# Side-chain changes in a minibinder against GDP-mannose pyrophosphatase

The target was GDP-mannose pyrophosphatase from the Bacteroidota/Chlorobiota group.

Target sequence: MHNDPKPWKTLESIYLHRRPWLTMRQDRVQLANGNTIDDFYVWEYPPWLNIIALTPDEQIILIRQYRHGIGKVLFELPAGVHDRAGESLLQGAQRELLEETGYGGGQWHEWMQLSPNPALQNNISYTFLALGVEKISSQRLDATEEITIHPVSPGEAREIIENGEMLQALHVAPIMKYLLSR

Starting binder sequence: MTRLERLQLMKAQLEAKAAEVRAFYFAKGNPTEEDRAYYESFMREAEELMEILDRLIARAEAQ

The predicted pose of the binder on its target:
């Protein structure tokens, strides 16, 4: 790429606060012109996980959940945070799918990686594609969670997105990738 | 985005997260000791970081 912007050089990082759920980093960085910024602030989050899970008859397992930030009940992918030591991203995704929906098994593939907000935070949202999942247990939700399960056809998933019934960009993009690939 | 605007946005995001944690805790009908310990720890640490952010914001405003 000609005339592409240059990455900054990170000279030092210190942590103003460091907990698994609340981490703020201050970087000292050098710009391409040689000048420095002594105090560039970044949120650190653990990886986020999403699952496009398909039954053998090609039903996509969606959920519905109330999101107070928007004030609406919306369609979403089964999703969670990767915050357990010793657990792989894949194992975490499998656990989240099972807990939220009761679905498991199948053949799993890495599908898509997206940044939630690359200007402010360091984490990646990882979407997995799971083919041939089956319901193998009941939901195992926390007492404050209310999640309903909605198997939908690919055509129904397209309509849900087109009608604005799924607003989480990190879920819309990988579903659209799947719909375009089939 | 200026440094001041970045700090103000990060503070707003911390405030929103703290409000979420508070809302879920007080929505429990019968919180456990573990729920209470998590809530109290989170709020204490969020307040500590908020004080840091306030000082950084004040310094940026003075420049």
């Amino acid at each position: 790429m000609h005339n592409d912007p240059k990455p900054w050089k990170t000279l030092e990082s210190i942590y103003l606060h460091r907990r698994p759920w609340l981490t703020m980093r201050q970087d000292r960085v050098q710009l391409a012109n040689g000048n420095t910024i002594d105090d560039f602030y970044v949120w650190e989050y653990p990886p986020w996980l999403n699952i496009i899970a398909l039954t053998p008859d090609e039903q996509i397992i969606l959920i519905r959940q109330y999101r107070h930030g928007i004030g609406k009940v919306l369609f979403e992918l089964p999703a969670g945070v990767h915050d357990r030591a010793g657990e792989s991203l894949l194992q975490g995704a499998q656990r989240e799918l099972l807990e939220e929906t009761g679905y498991g098994g199948g053949q799993w593939h890495e599908w898509m990686q997206l940044s939630p907000n690359p200007a402010l935070q360091n984490n990646i949202s990882y979407t997995f594609l799971a083919l041939g999942v089956e319901k193998i247990s009941s939901q195992r939700l926390d007492a404050t969670e209310e999640i309903t399960i909605h198997p939908v056809s690919p055509g129904e998933a397209r309509e849900i997105i087109e009608n604005g019934e799924m607003l989480q960009a990190l879920h819309v993009a990988p579903i659209m990738k799947y719909l375009l690939s089939r | 985005m200026t440094r001041l605007e970045r700090l103000q946005l990060m503070k707003a995001q911390l405030e929103a997260k703290a409000a979420e944690v508070r809302a879920f805790y007080f929505a429990k009908g019968n919180p456990t000791e573990e729920d209470r310990a998590y809530y109290e720890s989170f709020m204490r640490e969020a307040e500590e970081l908020m004080e840091i952010l306030d000082r950084l914001i004040a310094r940026a405003e003075a420049q």

Every structure and binding effect described here was predicted by computation rather than measured.

Trial 1. The change examined was Met10Gln: predicted binding worsened relative to the starting design, which served as the baseline. Met10, in the binder's first helix, had rested against target strand residues Met24, Tyr41, Val42 and Trp43. With glutamine, no reliable complex was obtained, possibly because a polar amide suited this largely hydrophobic patch poorly.

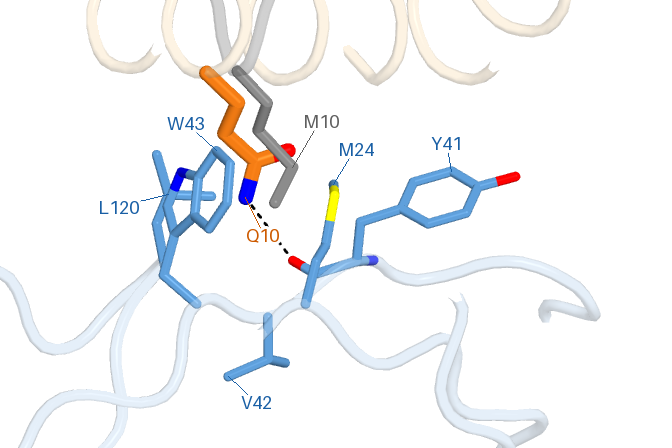
Met10Gln near target Met24, Tyr41, Val42 and Trp43, with the old side chain in gray, the new in orange and target residues in blue. In every panel, a dashed line is a polar contact in that particular model; the discussion ignores those that don't recur across predictions.

Trial 2. Bearing Glu45Ile, the binder was predicted to bind less strongly than the baseline. Glu45, in its second helix, had lain against target His17 and Arg19, hydrogen-bonding to the former and forming a salt bridge with the latter. The variant could not be placed with confidence. Isoleucine's branched, nonpolar side chain probably matched these polar neighbors badly.

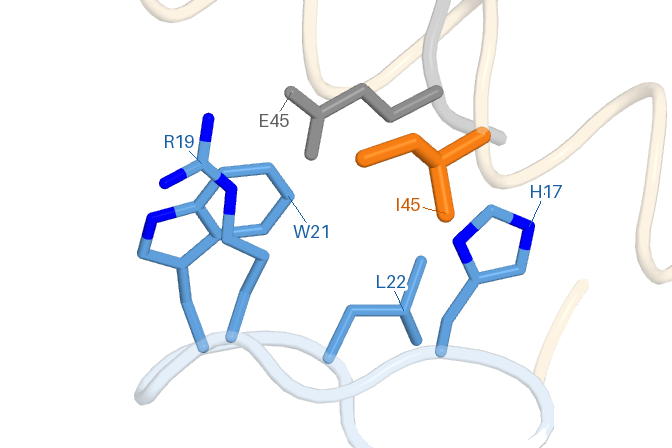
Glu45Ile beside target His17, Arg19, Trp21 and Leu22.

Trial 3. Gln13Val was assessed; the modelled binder underperformed the baseline. Gln13, in the binder's first helix, had formed a hydrogen bond with target Trp43. A valine side chain cannot make that bond, which may explain the result, although the variant's bound geometry remained uncertain.

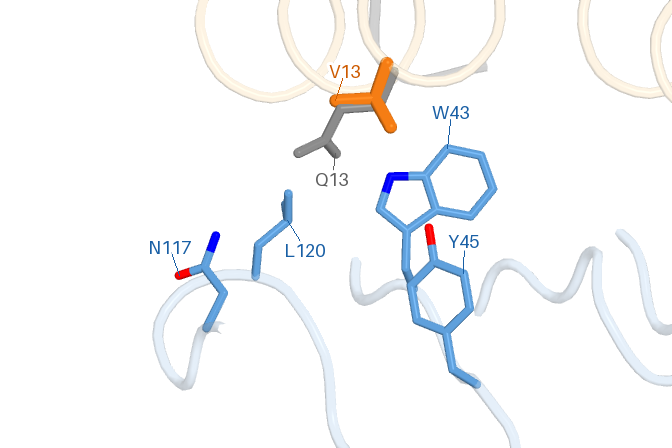
Gln13Val with target Trp43, Tyr45, Asn117 and Leu120.

Trial 4. Predicted binding under Gln13Met + Tyr38Val was impaired, and no dependable arrangement emerged. The first change removed the binder's amide partner for target Trp43; the second removed a second-helix aromatic ring that had leaned on target Trp21. Either loss could have been responsible, and the baseline was kept.

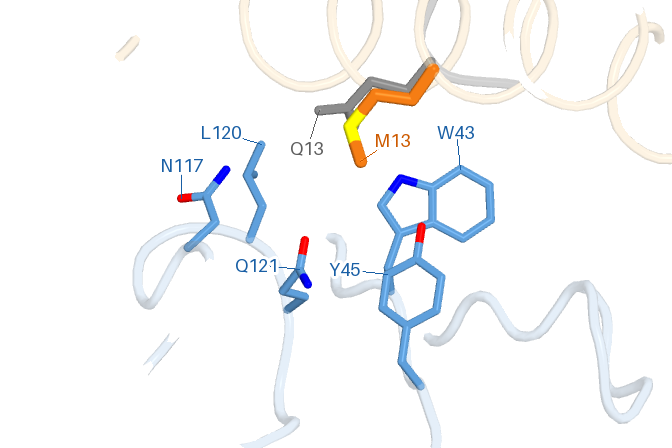
Gln13Met with target Trp43, Tyr45, Asn117, Leu120 and Gln121.

Trial 5. The Arg3Pro + Ala46Gly variant was expected to bind about as tightly as the baseline. Binder Arg3 had formed a salt bridge with Asp39 in a target loop, which proline only grazed. Binder position 46 made marginal contact with target Leu22 as either alanine or glycine. The salt bridge thus appeared dispensable, and proline was perhaps tolerated because it sat near the start of the helix. Neither change was retained.

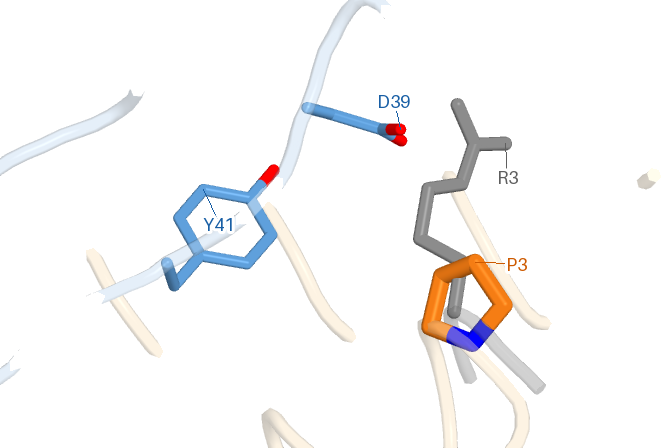
Arg3Pro beside target Asp39 and Tyr41.

Trial 6. The Arg6Tyr variant showed weaker predicted binding than the baseline. From the first helix, binder Arg6 had packed against target Phe40 and Leu120 and hydrogen-bonded to the target backbone at Tyr41 and Ala119. The variant had no well-defined binding mode. Tyrosine presumably could not reproduce arginine's combination of flexible reach and multiple hydrogen-bond donors.

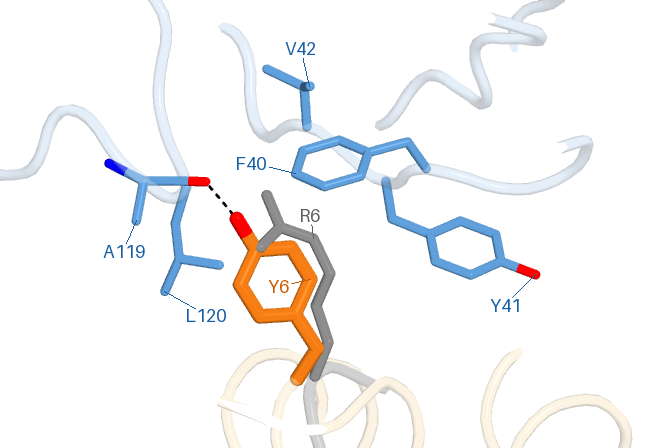
Arg6Tyr among target Phe40, Tyr41, Val42, Ala119 and Leu120.

Trial 7. The changes examined were Leu7Trp + Lys28Ser: predicted binding worsened. Binder Leu7 had contacted target Tyr41, while Lys28, in the loop between the binder's helices, had reached target Thr144. Tryptophan may have crowded the interface, but the complex was too uncertain to show this, and the two effects could not be separated. The starting design remained the baseline.

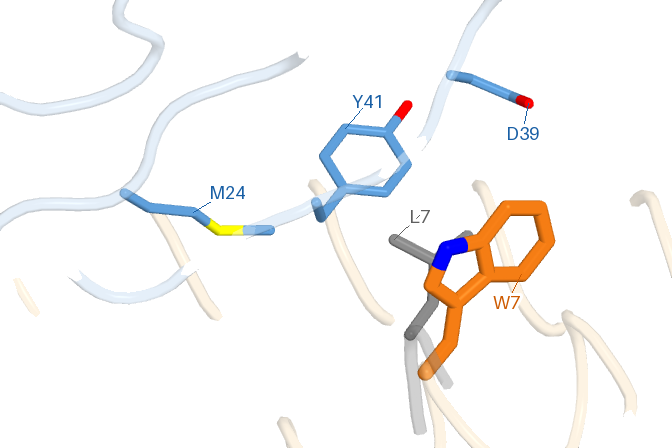
Leu7Trp near target Met24, Asp39 and Tyr41.

Trial 8. Bearing Glu45Lys, the binder had essentially unchanged predicted affinity. The salt bridge to target Arg19 gave way to neighboring positive charges, yet lysine still lay against Arg19 and hydrogen-bonded through its backbone to target His17. Binder Lys17 replaced Phe42 against target Trp21, binder Phe42 and Ala46 replaced Leu14 against target Leu22, and binder Lys28 left target Thr144. Taken with Glu45Ile, this suggested that a long, polar side chain mattered more here than its charge. The change was not kept.

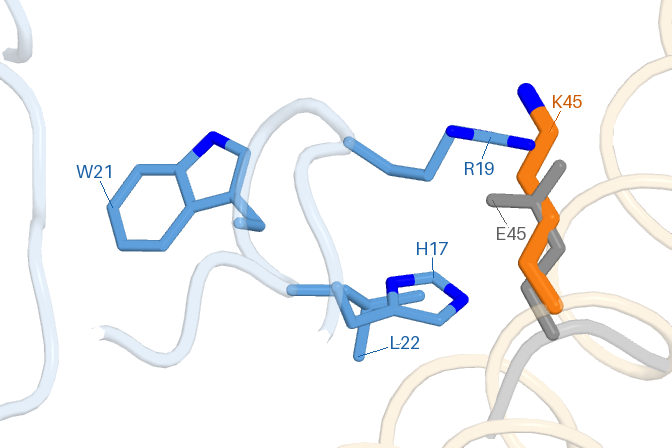
Glu45Lys beside target His17, Arg19, Trp21 and Leu22.

Trial 9. Arg3Lys + Phe24Glu was assessed; the modelled binder outperformed the baseline. Binder Lys3 preserved the salt bridge to target Asp39 and added packing against target Tyr41. Binder position 24, late in the first helix, only brushed target Thr144 before and after. The added packing was a plausible cause, but neither change was tested alone. Both entered the baseline.

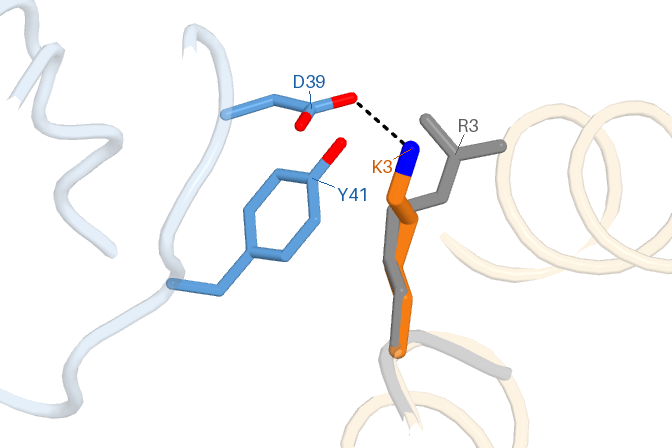
Arg3Lys beside target Asp39 and Tyr41.

Trial 10. Predicted binding under Arg44Glu was greatly improved. Arg44, in the binder's second helix, had made no consistent target contact, and glutamate touched target Arg19 only lightly. Elsewhere, binder Ser41 gained a hydrogen bond to target Trp21, and binder Met10 and Phe42 gained packing against target Leu120 and Leu22, respectively. The direct contact hardly explained so large an effect; reversing the charge near target Arg19 may have let the binder settle more closely. This variant became the baseline.

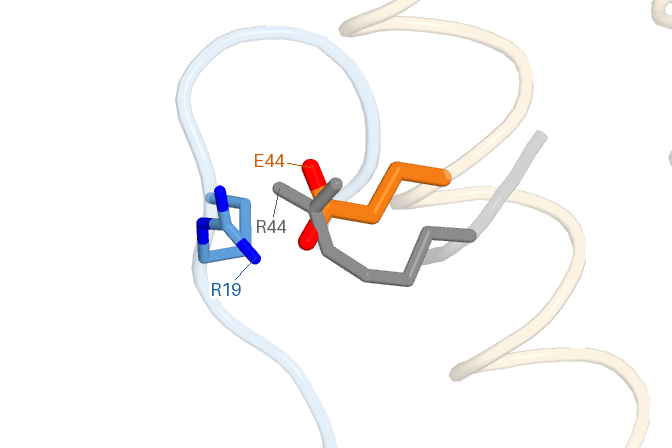
Arg44Glu and target Arg19.

Trial 11. The Ile52Tyr variant was expected to bind far more weakly than the baseline. Ile52, in the binder's second helix, had sat against target strand residues Leu16 and His17. No trustworthy placement was found with tyrosine, whose larger ring may not have fitted there.

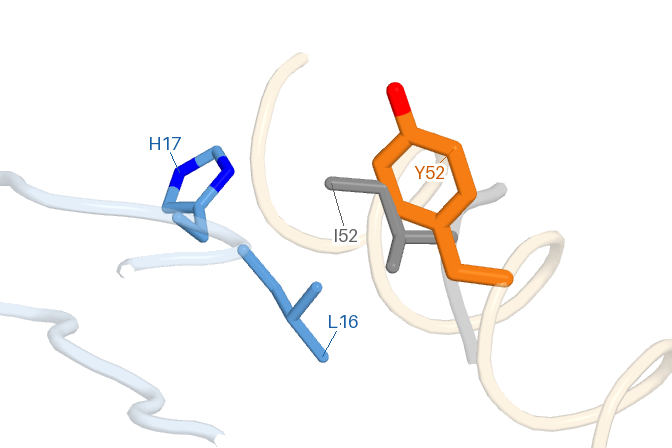
Ile52Tyr beside target Leu16 and His17.

Trial 12. The Glu24Arg + Ser41Glu variant showed predicted binding on par with the baseline. Binder position 41 exchanged its hydrogen bond to target Trp21 for packing against that ring and a salt bridge to target Arg19. Binder Arg24 approached the similarly charged target Arg67, which also paired with binder Glu20. Binder Glu45 gained contact with target Leu22, while binder Lys28 lost target Thr144. Gains and losses may have cancelled, and neither change was adopted.

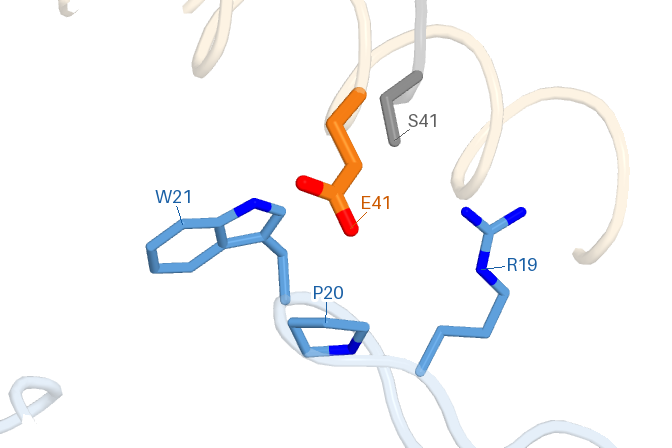
Ser41Glu near target Arg19, Pro20 and Trp21.

Trial 13. The changes examined were Met10Tyr + Lys28Thr: predicted binding worsened sharply. Binder Tyr10 kept methionine's contacts with target Met24, Tyr41, Trp43 and Leu120 and hydrogen-bonded to the Tyr41 backbone, but lost target Val42. Binder Arg6 lost its bond to the target Ala119 backbone, and binder Thr28, unlike lysine, scarcely reached target Thr144. Because the Thr144 contact had disappeared without net cost in trials 8 and 12, the rigid ring at position 10 was a suspect, although its effect was not isolated. The baseline stood.

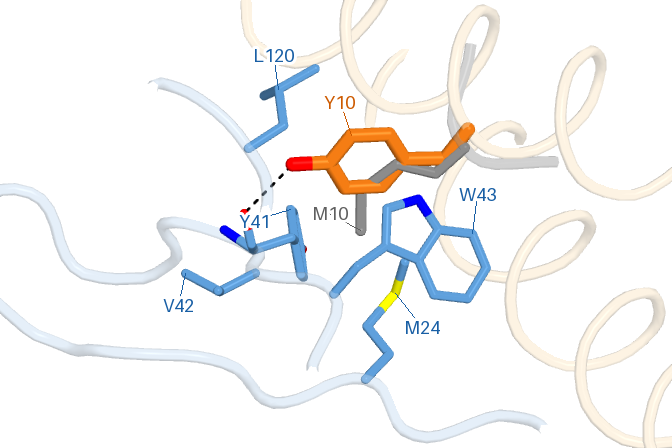
Met10Tyr among target Met24, Tyr41, Val42, Trp43 and Leu120.

Trial 14. Bearing Lys3Tyr + Leu49Gly, the binder was predicted to bind much less strongly than the baseline, and its position on the target was unresolved. Binder Lys3 had engaged target Asp39 and Tyr41, and binder Leu49 had nestled among target His17, Leu22, Met24 and Trp43. Glycine would leave a gap there and could loosen the second helix. The earlier tolerance of proline at position 3 made this explanation plausible, without excluding harm from tyrosine.

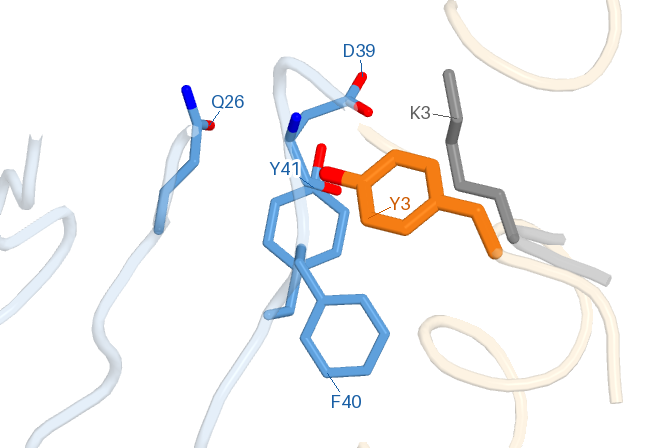
Lys3Tyr, with the variant superimposed on the baseline's pose, near target Gln26, Asp39, Phe40 and Tyr41.

Trial 15. Leu56Phe was assessed; the modelled binder fell far short of the baseline. Leu56, late in the binder's second helix, had rested on target Tyr41, and the variant yielded no convincing complex. Since both side chains are hydrophobic, size or shape was the likely difficulty.

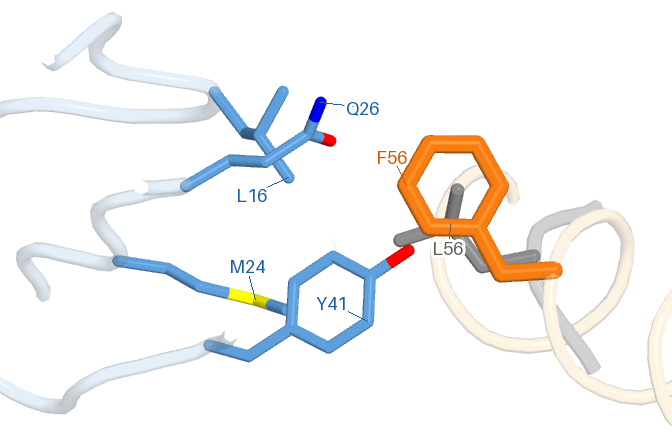
Leu56Phe near target Leu16, Met24, Gln26 and Tyr41.

Trial 16. Predicted binding under Glu48Gln was severely impaired. Glu48, in the binder's second helix, had formed a hydrogen bond with target His17 and a salt bridge with target Arg19; glutamine merely skimmed His17. Binder Glu45 gained a hydrogen bond to that histidine, but binder Lys3, Ser41 and Phe42 lost their respective interactions with target Tyr41, Trp21 and Leu22. As glutamine is close to glutamate in size, the negative charge appeared important. The change was discarded.

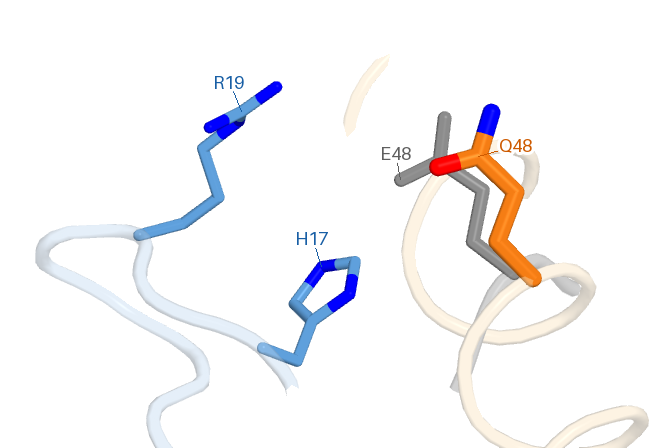
Glu48Gln beside target His17 and Arg19.

The best design of the series carried Arg3Lys + Phe24Glu + Arg44Glu. Its interface was modelled with confidence, and its predicted binding was far better than that of the starting design.

Final binder sequence: MTKLERLQLMKAQLEAKAAEVRAEYFAKGNPTEEDRAYYESFMEEAEELMEILDRLIARAEAQ

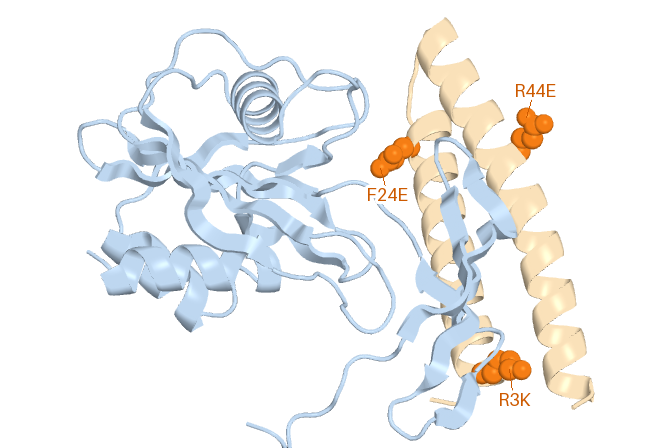
The whole final complex, with the target in pale blue, the binder in pale orange and side chains that differ from the start as orange spheres.

Overall, the predictions favored aliphatic side chains against the target's strands: binder Met10 and Leu49 around target Met24 and Trp43, binder Leu7 and Leu56 on target Tyr41, and binder Ile52 on target Leu16 and His17. Variants with aromatic rings at binder positions 7, 10, 52 or 56, glutamine at 10 or glycine at 49 all fared worse, although positions 7 and 49 were changed only alongside others.

Around this core, the predictions favored binder Arg6 for hydrogen bonds to the target backbone and binder Gln13 for its bond to target Trp43, while binder Tyr38, Ser41 and Phe42 engaged target Trp21. Near target His17 and Arg19, they favored an acidic binder surface, with glutamate rather than arginine at 44 and rather than glutamine at 48. Binder position 45 accepted a long side chain of either charge, but not isoleucine. Binder Lys3 and Glu24 were favored as a pair, although the contacts with target Asp39 and Thr144 appeared less essential.